Designing a minibinder against a CapF C-terminal domain protein

A phenylalanine in a helical turn of the target lies among several side chains of the binder and also offers its backbone for hydrogen bonding. The target is a capsular polysaccharide assembling protein CapF C-terminal domain-containing protein from Thermodesulfobacteriota, and the binder has 92 residues. All structures and all shifts in binding are computed, and none has been confirmed by measurement.

Target sequence: MNQGKSQIITKLLEEISGEIVPIYSDERGQVRDFGCISVEGLHVVEMKSGSARGNHVHDRDEIMCVIGGSGICEINVEDETTHKKESIIVEGDMKAYRIRAGIRHIVRNIGNKTFYLVCFCEKS

Starting binder: MSYEVIVKIGDEEYTFKITLKNLLKTIKKIAKVAMKNAPKKKRKRFKKSLKLLLKAFKDNNEEDQLEFNITIFLLVVKSFFKVTVRVEKLKS

Backbone model:
Amino acid sequence: MNQGKSQIITKLLEEISGEIVPIYSDERGQVRDFGCISVEGLHVVEMKSGSARGNHVHDRDEIMCVIGGSGICEINVEDETTHKKESIIVEGDMKAYRIRAGIRHIVRNIGNKTFYLVCFCEKS
Amino acid sequence: MSYEVIVKIGDEEYTFKITLKNLLKTIKKIAKVAMKNAPKKKRKRFKKSLKLLLKAFKDNNEEDQLEFNITIFLLVVKSFFKVTVRVEKLKS
């Protein structure tokens, strides 16, 4: 599978699983401080087998968290400016992606197991 | 592996310890606290999202997924309620 290995993925859709909420370290260890992130338009989606959901293009980055992607989650992306397209298959469970502003994306469940999405935009 | 979750609502502060074994139970406890003073309509909408998350986490509850699941749940809580949330990874 092709996650995080293509230049298009790096530009259009970036895997950010460990970086959804900023981490810092102090004498006690690692801490995630949710005060640093503003969440807007959050929704949770159940993706049954054979389903697809089209997202619109935003002028802000969108965070998409894939839960249970050991089914087969296909993400189709298109840069609305250059019209470059790419498809990736999410491999493994528990991935999060940043979809850059100006990128159209469609998420498909092409497997036979249900998975779930949590999507939101960061407030500027 | 365990995590300390601190939730502040107004002047009150709640602390929870989450492990792989108690994830689903503790998520339900945090959800109850977060909904305590919320309007009925918001509680209903949050419960729909929580139901889906619990299904997702039940099928994907492994040690290497624990921090991700906690993070996602707390982002959902933050999106529905006026709370301040912090998570600290504890020594196992």

That phenylalanine is target F34, and binder T71, L74, L75 and K78, all in helix 3, rest against it. The same helix sets F68 against target M94 and K95, places I72 on target C65 and V118, and pairs E67 with target R32. Helix 2 lies across target V44, E46, I67 and Y116. The binder's third strand and the preceding loop make backbone hydrogen bonds to target Q30, R32 and F34. Every change is made in the binder, on the running best, which at first is the starting design.

Round 1. Next to the running best, the variant with A56→L, F57→L, E67→D and E88→R is predicted to bind worse. Binder L56 keeps the partners of the alanine, L57 loses a marginal touch, and the shorter D67 keeps its salt bridge to target R32 but no longer packs against it. In strand 3, E88 pairs with target R28, whereas R88 pairs with target D26 and brings a positive charge near R28. Repulsion may contribute, though no change is tested alone. The starting design stays.

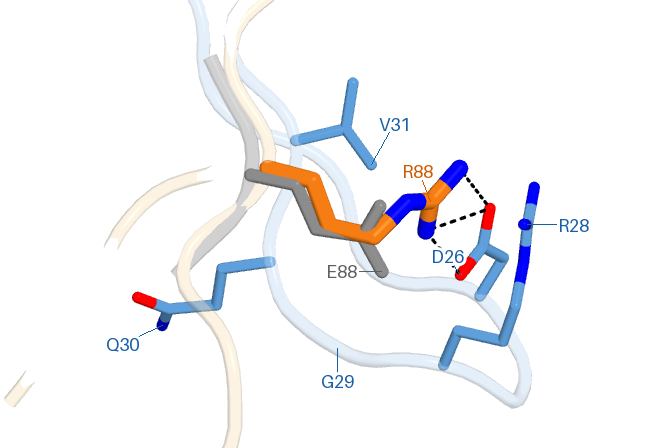
E88→R beside target D26, R28 and V31, with the old side chain in gray, the new one in orange and target residues in blue. Only one of the repeated predictions is pictured each time, with dashes for its possible hydrogen bonds; some don't hold up in repeat predictions, and the text doesn't count them.

Round 2. The changes are L52→Y, L53→E, F68→M and S79→Q, and predicted affinity falls sharply. The variant cannot be placed reliably on the target, so only the old contacts offer clues. Binder L53 lies at the fringe of target V44, I67 and V118, a nonpolar patch that would probably suit a carboxylate poorly. The other three changes also alter contacting side chains and may share the blame. All are discarded.

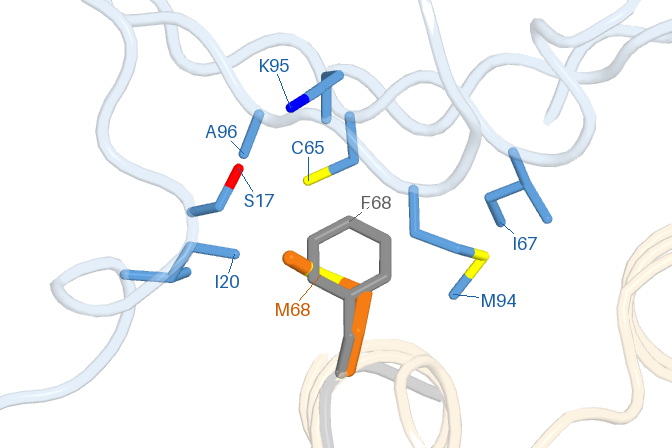
F68→M near target I67, M94 and K95, with the variant laid onto the earlier design's pose.

Round 3. Introduced into the binder, T71→I gives an improved computed affinity. The threonine in helix 3 packs against target F34, and isoleucine does so while also reaching target R32. Replacing a hydroxyl with hydrocarbon plausibly gives better cover to the aromatic ring and the aliphatic stem of the arginine. Elsewhere, binder I72 gains contact with target I67, while binder K89 loses its backbone bond to target Q30. This variant becomes the running best.

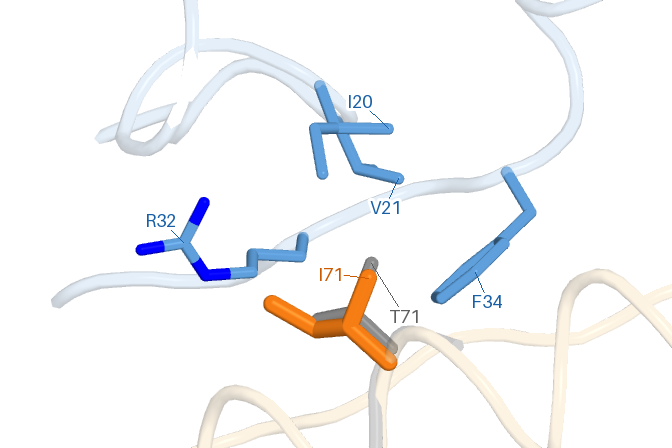
T71→I among target I20, V21, R32 and F34.

Round 4. E67→L, I71→V, K78→R and R86→L, when placed in the running best, shift modelled binding unfavorably. Binder L67 can touch target R32 but cannot form the glutamate's salt bridge. The smaller V71 stays on target F34 and meets I20, but lets go of R32. Binder R78 adds a hydrogen bond to the backbone of target I37, and L86 adds contact with target D33. The weaker hold on R32 may outweigh these gains. The set is dropped.

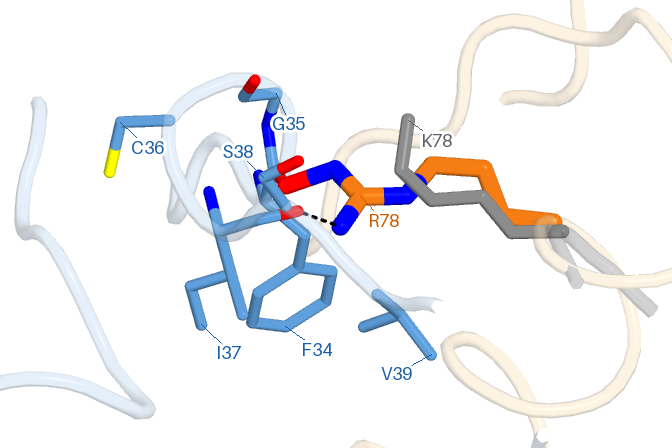
K78→R beside target F34, G35, I37 and V39.

Round 5. The I72→V variant brings no predicted gain and no loss. Valine is one carbon smaller, yet from the middle of helix 3 it still meets target C65, I67 and V118. This nonpolar patch seems content with either branched side chain. The running best keeps I72.

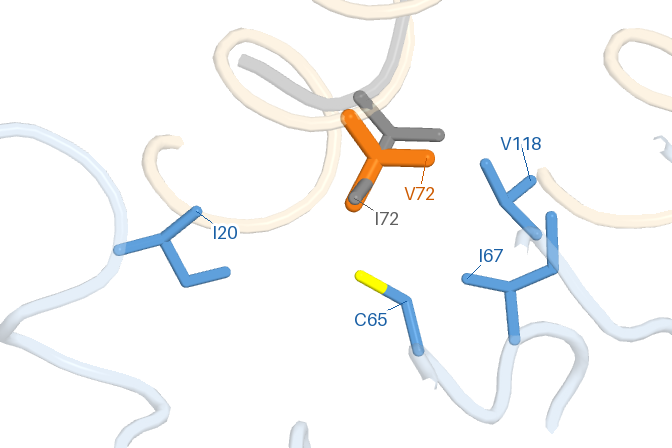
I72→V facing target C65, I67 and V118.

Round 6. Compared with the running best, the L53→F variant is expected to bind worse. The leucine in helix 2 touches target V44, and the ring extends to target I67 and V118 as well. However, binder N60, Q65 and K78 lose hydrogen bonds to target G68, D93 and F34, respectively. The larger side chain may nudge the binder out of position, so extra local packing need not help the whole interface. L53 stays.

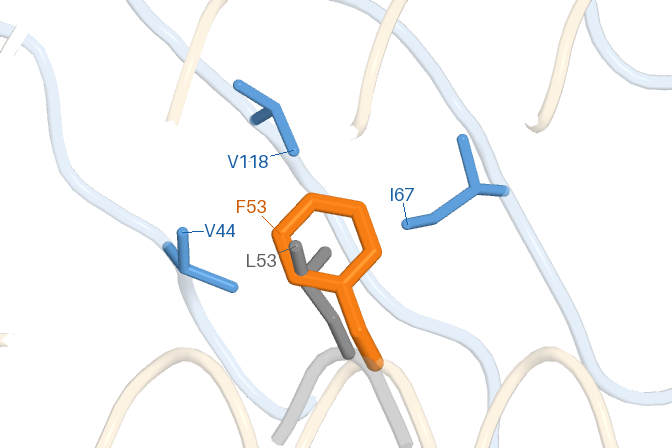
L53→F against target V44, I67 and V118.

Round 7. The change is V85→M, and predicted affinity is maintained. In the loop before strand 3, either residue packs against target F34 and makes a backbone hydrogen bond with it. That bond does not use the side chain, which may explain the tolerance. Binder L75 and K78 also pick up target I37, with no evident benefit. The change is not carried forward.

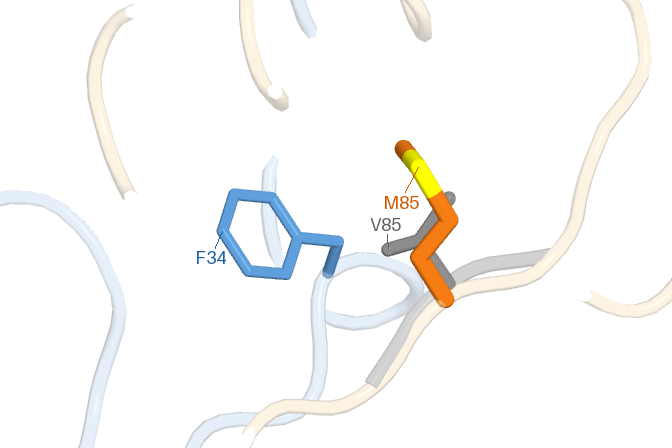
V85→M next to target F34.

Round 8. Introduced into the binder, I71→E lowers the computed affinity. The glutamate looks well connected: it keeps target R32 and F34, adds I20 and V21, forms a salt bridge with R32 and accepts a hydrogen bond from the V21 backbone. A carboxylate in such nonpolar surroundings must give up water, however, and these bonds probably fail to repay the cost. Binder N60 and Q65 also lose hydrogen bonds to the target. I71 stays.

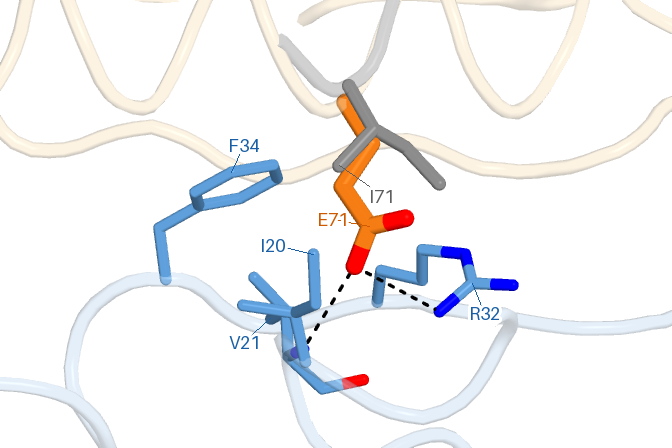
I71→E among target I20, V21, R32 and F34.

Round 9. F57→W, L75→E, K78→F and R86→Y together shift predicted binding strongly for the worse. Binder L75 packs against target F34 and F120, whereas E75 only grazes the nonpolar residues around it. F78 lacks the lysine's hydrogen bond to the backbone of target F34. Binder W57 settles on target I67, and Y86 moves from target V31 to D33. The charge at 75 and the lost bond at 78 are likely causes, though neither is isolated. Nothing is kept.

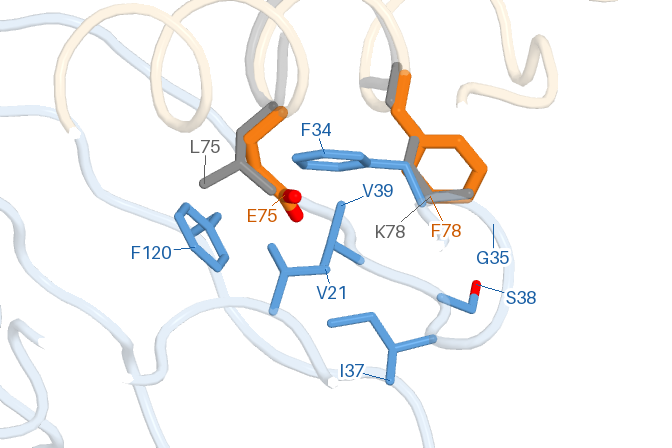
L75→E and K78→F near target F34, I37, V39 and F120.

Round 10. The L75→I variant comes out about level in modelled binding. Isoleucine keeps target F34 and F120 and adds V21, I37 and V39, while binder N60 loses its contacts with target G68 and G69. Taken with round 9, this suggests that nonpolar character matters more at 75 than exact branching. L75 is retained.

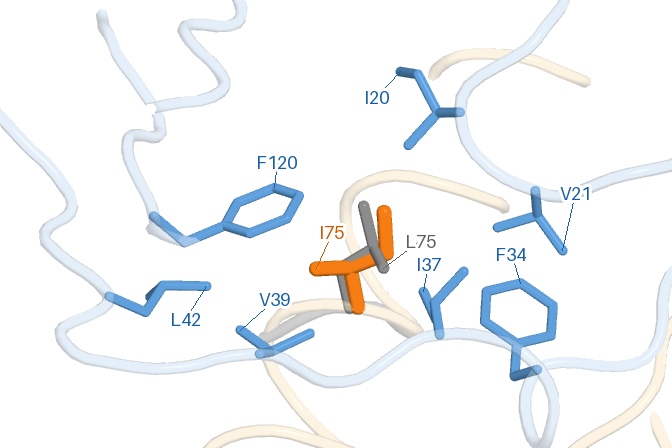
L75→I among target V21, F34, I37, V39 and F120.

Round 11. Next to the running best, the variant with L52→M, F68→N, V85→I and R86→V is predicted to bind less well. Binder F68 spans target S17, I20, I67, M94 and K95. The small, polar N68 packs only on M94, although it bonds to the backbone of target T10 and L12. Binder M52 and I85 keep their old partners, V86 makes only faint contact, and K55 loses its salt bridge to target E46. Loss of the ring is a plausible cause among several. The running best is unchanged.

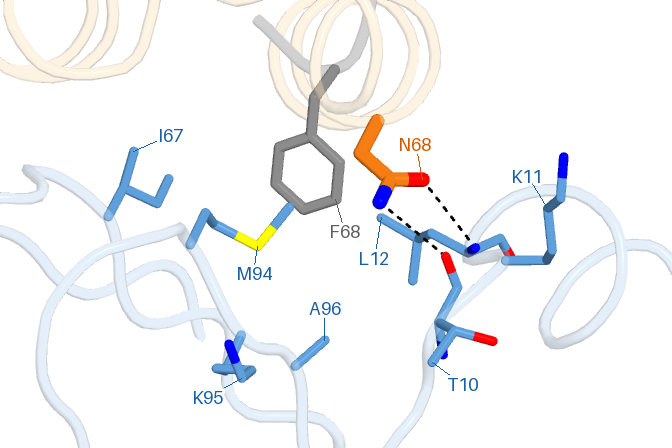
F68→N near target T10, L12, M94 and K95.

Round 12. The changes are L52→H, F57→W, E67→K and I72→A, and expected affinity drops steeply. No dependable bound arrangement emerges. From the earlier structure, binder K67 would face the like charge of target R32, A72 would cover less of target C65, I67 and V118, and H52 would put a polar ring on target V44 and Y116. Their separate effects are unknown, and the variant is set aside.

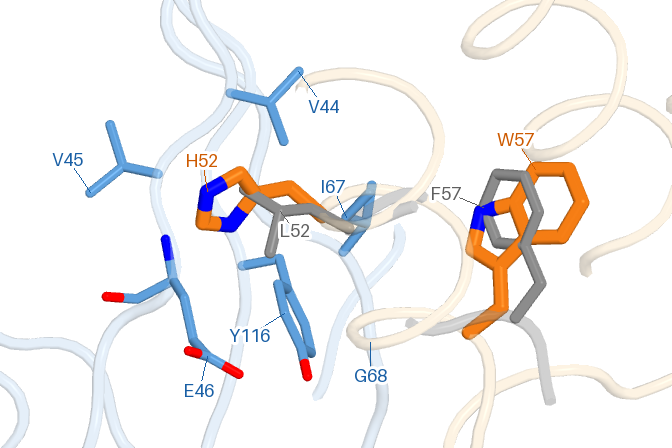
L52→H and F57→W near target V44, E46, I67 and Y116, with the variant laid onto the earlier design's pose.

Round 13. Introduced together, K55→T, A56→L, E67→R and F68→E leave the computed affinity severely compromised. The binder's placement is again uncertain. The changes remove the charges that pair with target E46 and R32, enlarge the alanine facing target I67 and Y116, and trade the ring beside target M94 for a carboxylate. Any of these could contribute, and none is kept.

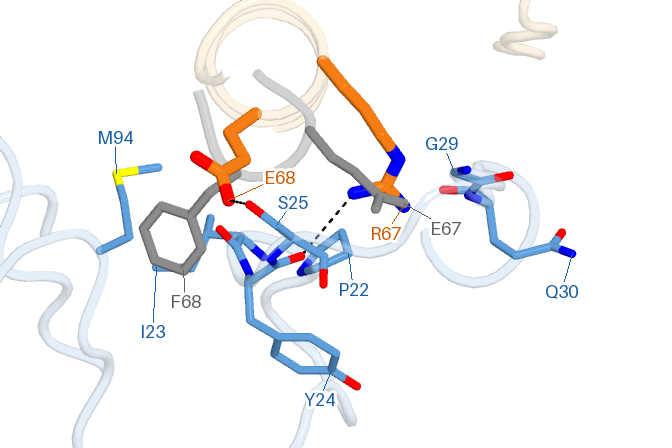
F68→E and E67→R, shown with target Y24, Q30 and M94.

Round 14. L52→I, D59→E, F68→Y and V85→P, when placed in the running best, shift predicted binding favorably. Binder D59 has no stable partner, but the longer E59 reaches target Y116, packing against it and forming a hydrogen bond. Binder Y68 keeps a ring on target M94 and gains hydrogen bonds to the backbone of target V66 and K95, though it leaves S17, I20 and I67. Binder I52 and P85 preserve the old contacts, including the backbone bond to target F34. The new hydrogen bonds are a reasonable explanation, but the credit belongs to the group. All four changes enter the running best.

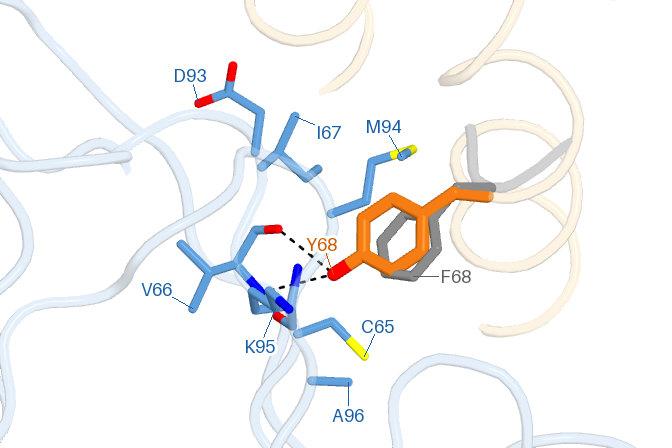
F68→Y beside target V66, M94 and K95.

Round 15. The variant with L74→S, F80→K, P85→I and R86→K shows a loss in modelled binding. Binder S74 still touches target F34 but offers it less nonpolar surface, and I85 keeps the proline's contacts. Binder K80 gains a bond to the backbone of target L42, while K86 stays on target D33 but lies near the like charge of R28. Thinner cover on F34 and repulsion are both possible causes. The set is dropped.

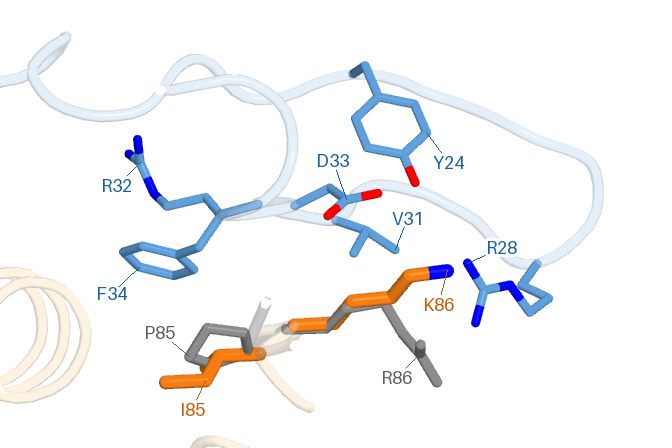
R86→K and P85→I near target R28, D33 and F34.

Round 16. Against the running best, the variant with I52→K, L53→A, A56→H and L74→V is predicted to bind far worse. It has no trustworthy position on the target. Three changes fall on the face of helix 2 that covers target V44, I67 and Y116, adding charge, removing hydrocarbon and introducing a polar ring. The fourth shortens a side chain on target F34. Disruption of the helix 2 face is a likely reading, and the running best stands.

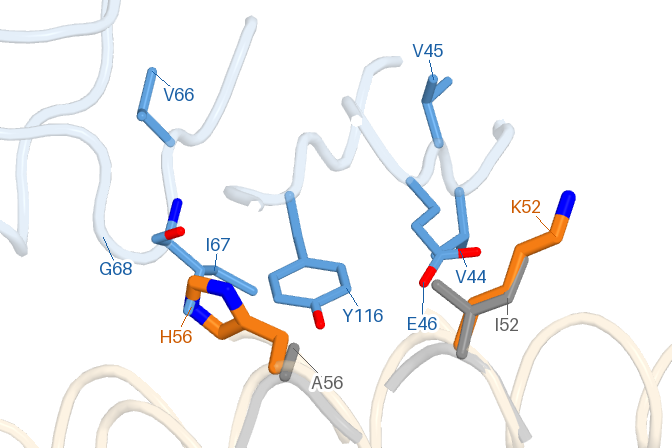
I52→K and A56→H near target V44, E46, I67 and Y116, with the variant laid onto the earlier design's pose.

Round 17. The changes are I52→L, D64→E, V87→M and E88→K, and predicted affinity holds about steady. Binder L52 meets the same target V44, E46 and Y116 as isoleucine. Binder E64 leaves target M94, M87 adds target F34 while keeping its backbone bond to R32, and K88 stays on target V31. Binder K55 and E59 lose their polar bonds to target E46 and Y116, so these may be dispensable or offset by the gains. The changes are not adopted.

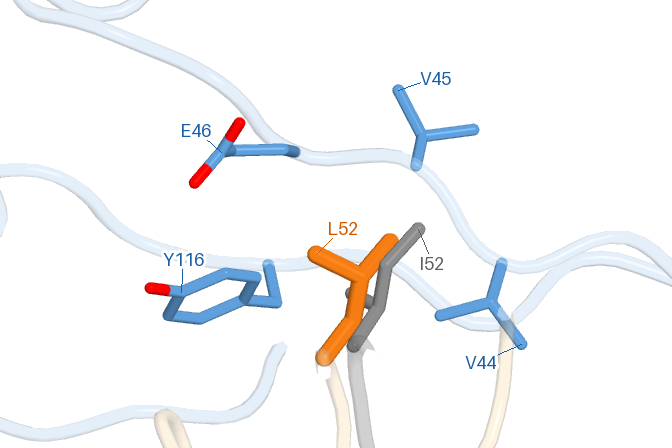
I52→L against target V44, E46 and Y116.

The best design overall is that of round 14, carrying L52→I, D59→E, F68→Y, T71→I and V85→P. It is predicted to bind far better than the starting design, with a confidently modelled interface.

Final binder: MSYEVIVKIGDEEYTFKITLKNLLKTIKKIAKVAMKNAPKKKRKRFKKSLKILLKAFKENNEEDQLEYNIIIFLLVVKSFFKVTPRVEKLKS

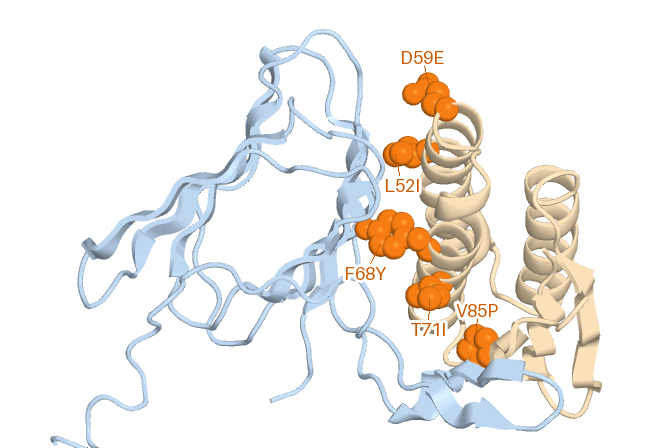
The whole final complex, with the target in pale blue, the binder in pale orange and the side chains that differ from the start as orange spheres.

The predictions favor a binder that surrounds target F34 with hydrocarbon. Isoleucine at binder position 71 has the clearest support, outperforming both threonine and glutamate. Leucine or isoleucine serves at 75, and isoleucine or valine at 72 covers target C65, I67 and V118. The favored designs keep L74 and K78 on target F34, along with backbone bonds from 85 and 87 to target F34 and R32. Position 85 accepts valine, methionine or proline.

On helix 2, the predictions favor leucine or isoleucine at 52, leucine at 53 and alanine at 56, facing target V44, I67 and Y116. They also favor an aromatic ring at 68 beside target M94, glutamate at 67 opposite target R32, and glutamate at 59 within reach of target Y116. Apart from L53, these preferences rest on grouped changes and are less certain.

The predictions argue against a carboxylate at 71 and an aromatic ring at 53, even though both add contacts. More tentatively, they argue against charged or small polar side chains at 52, 68, 74 and 75, and against a positive charge at 67 facing target R32.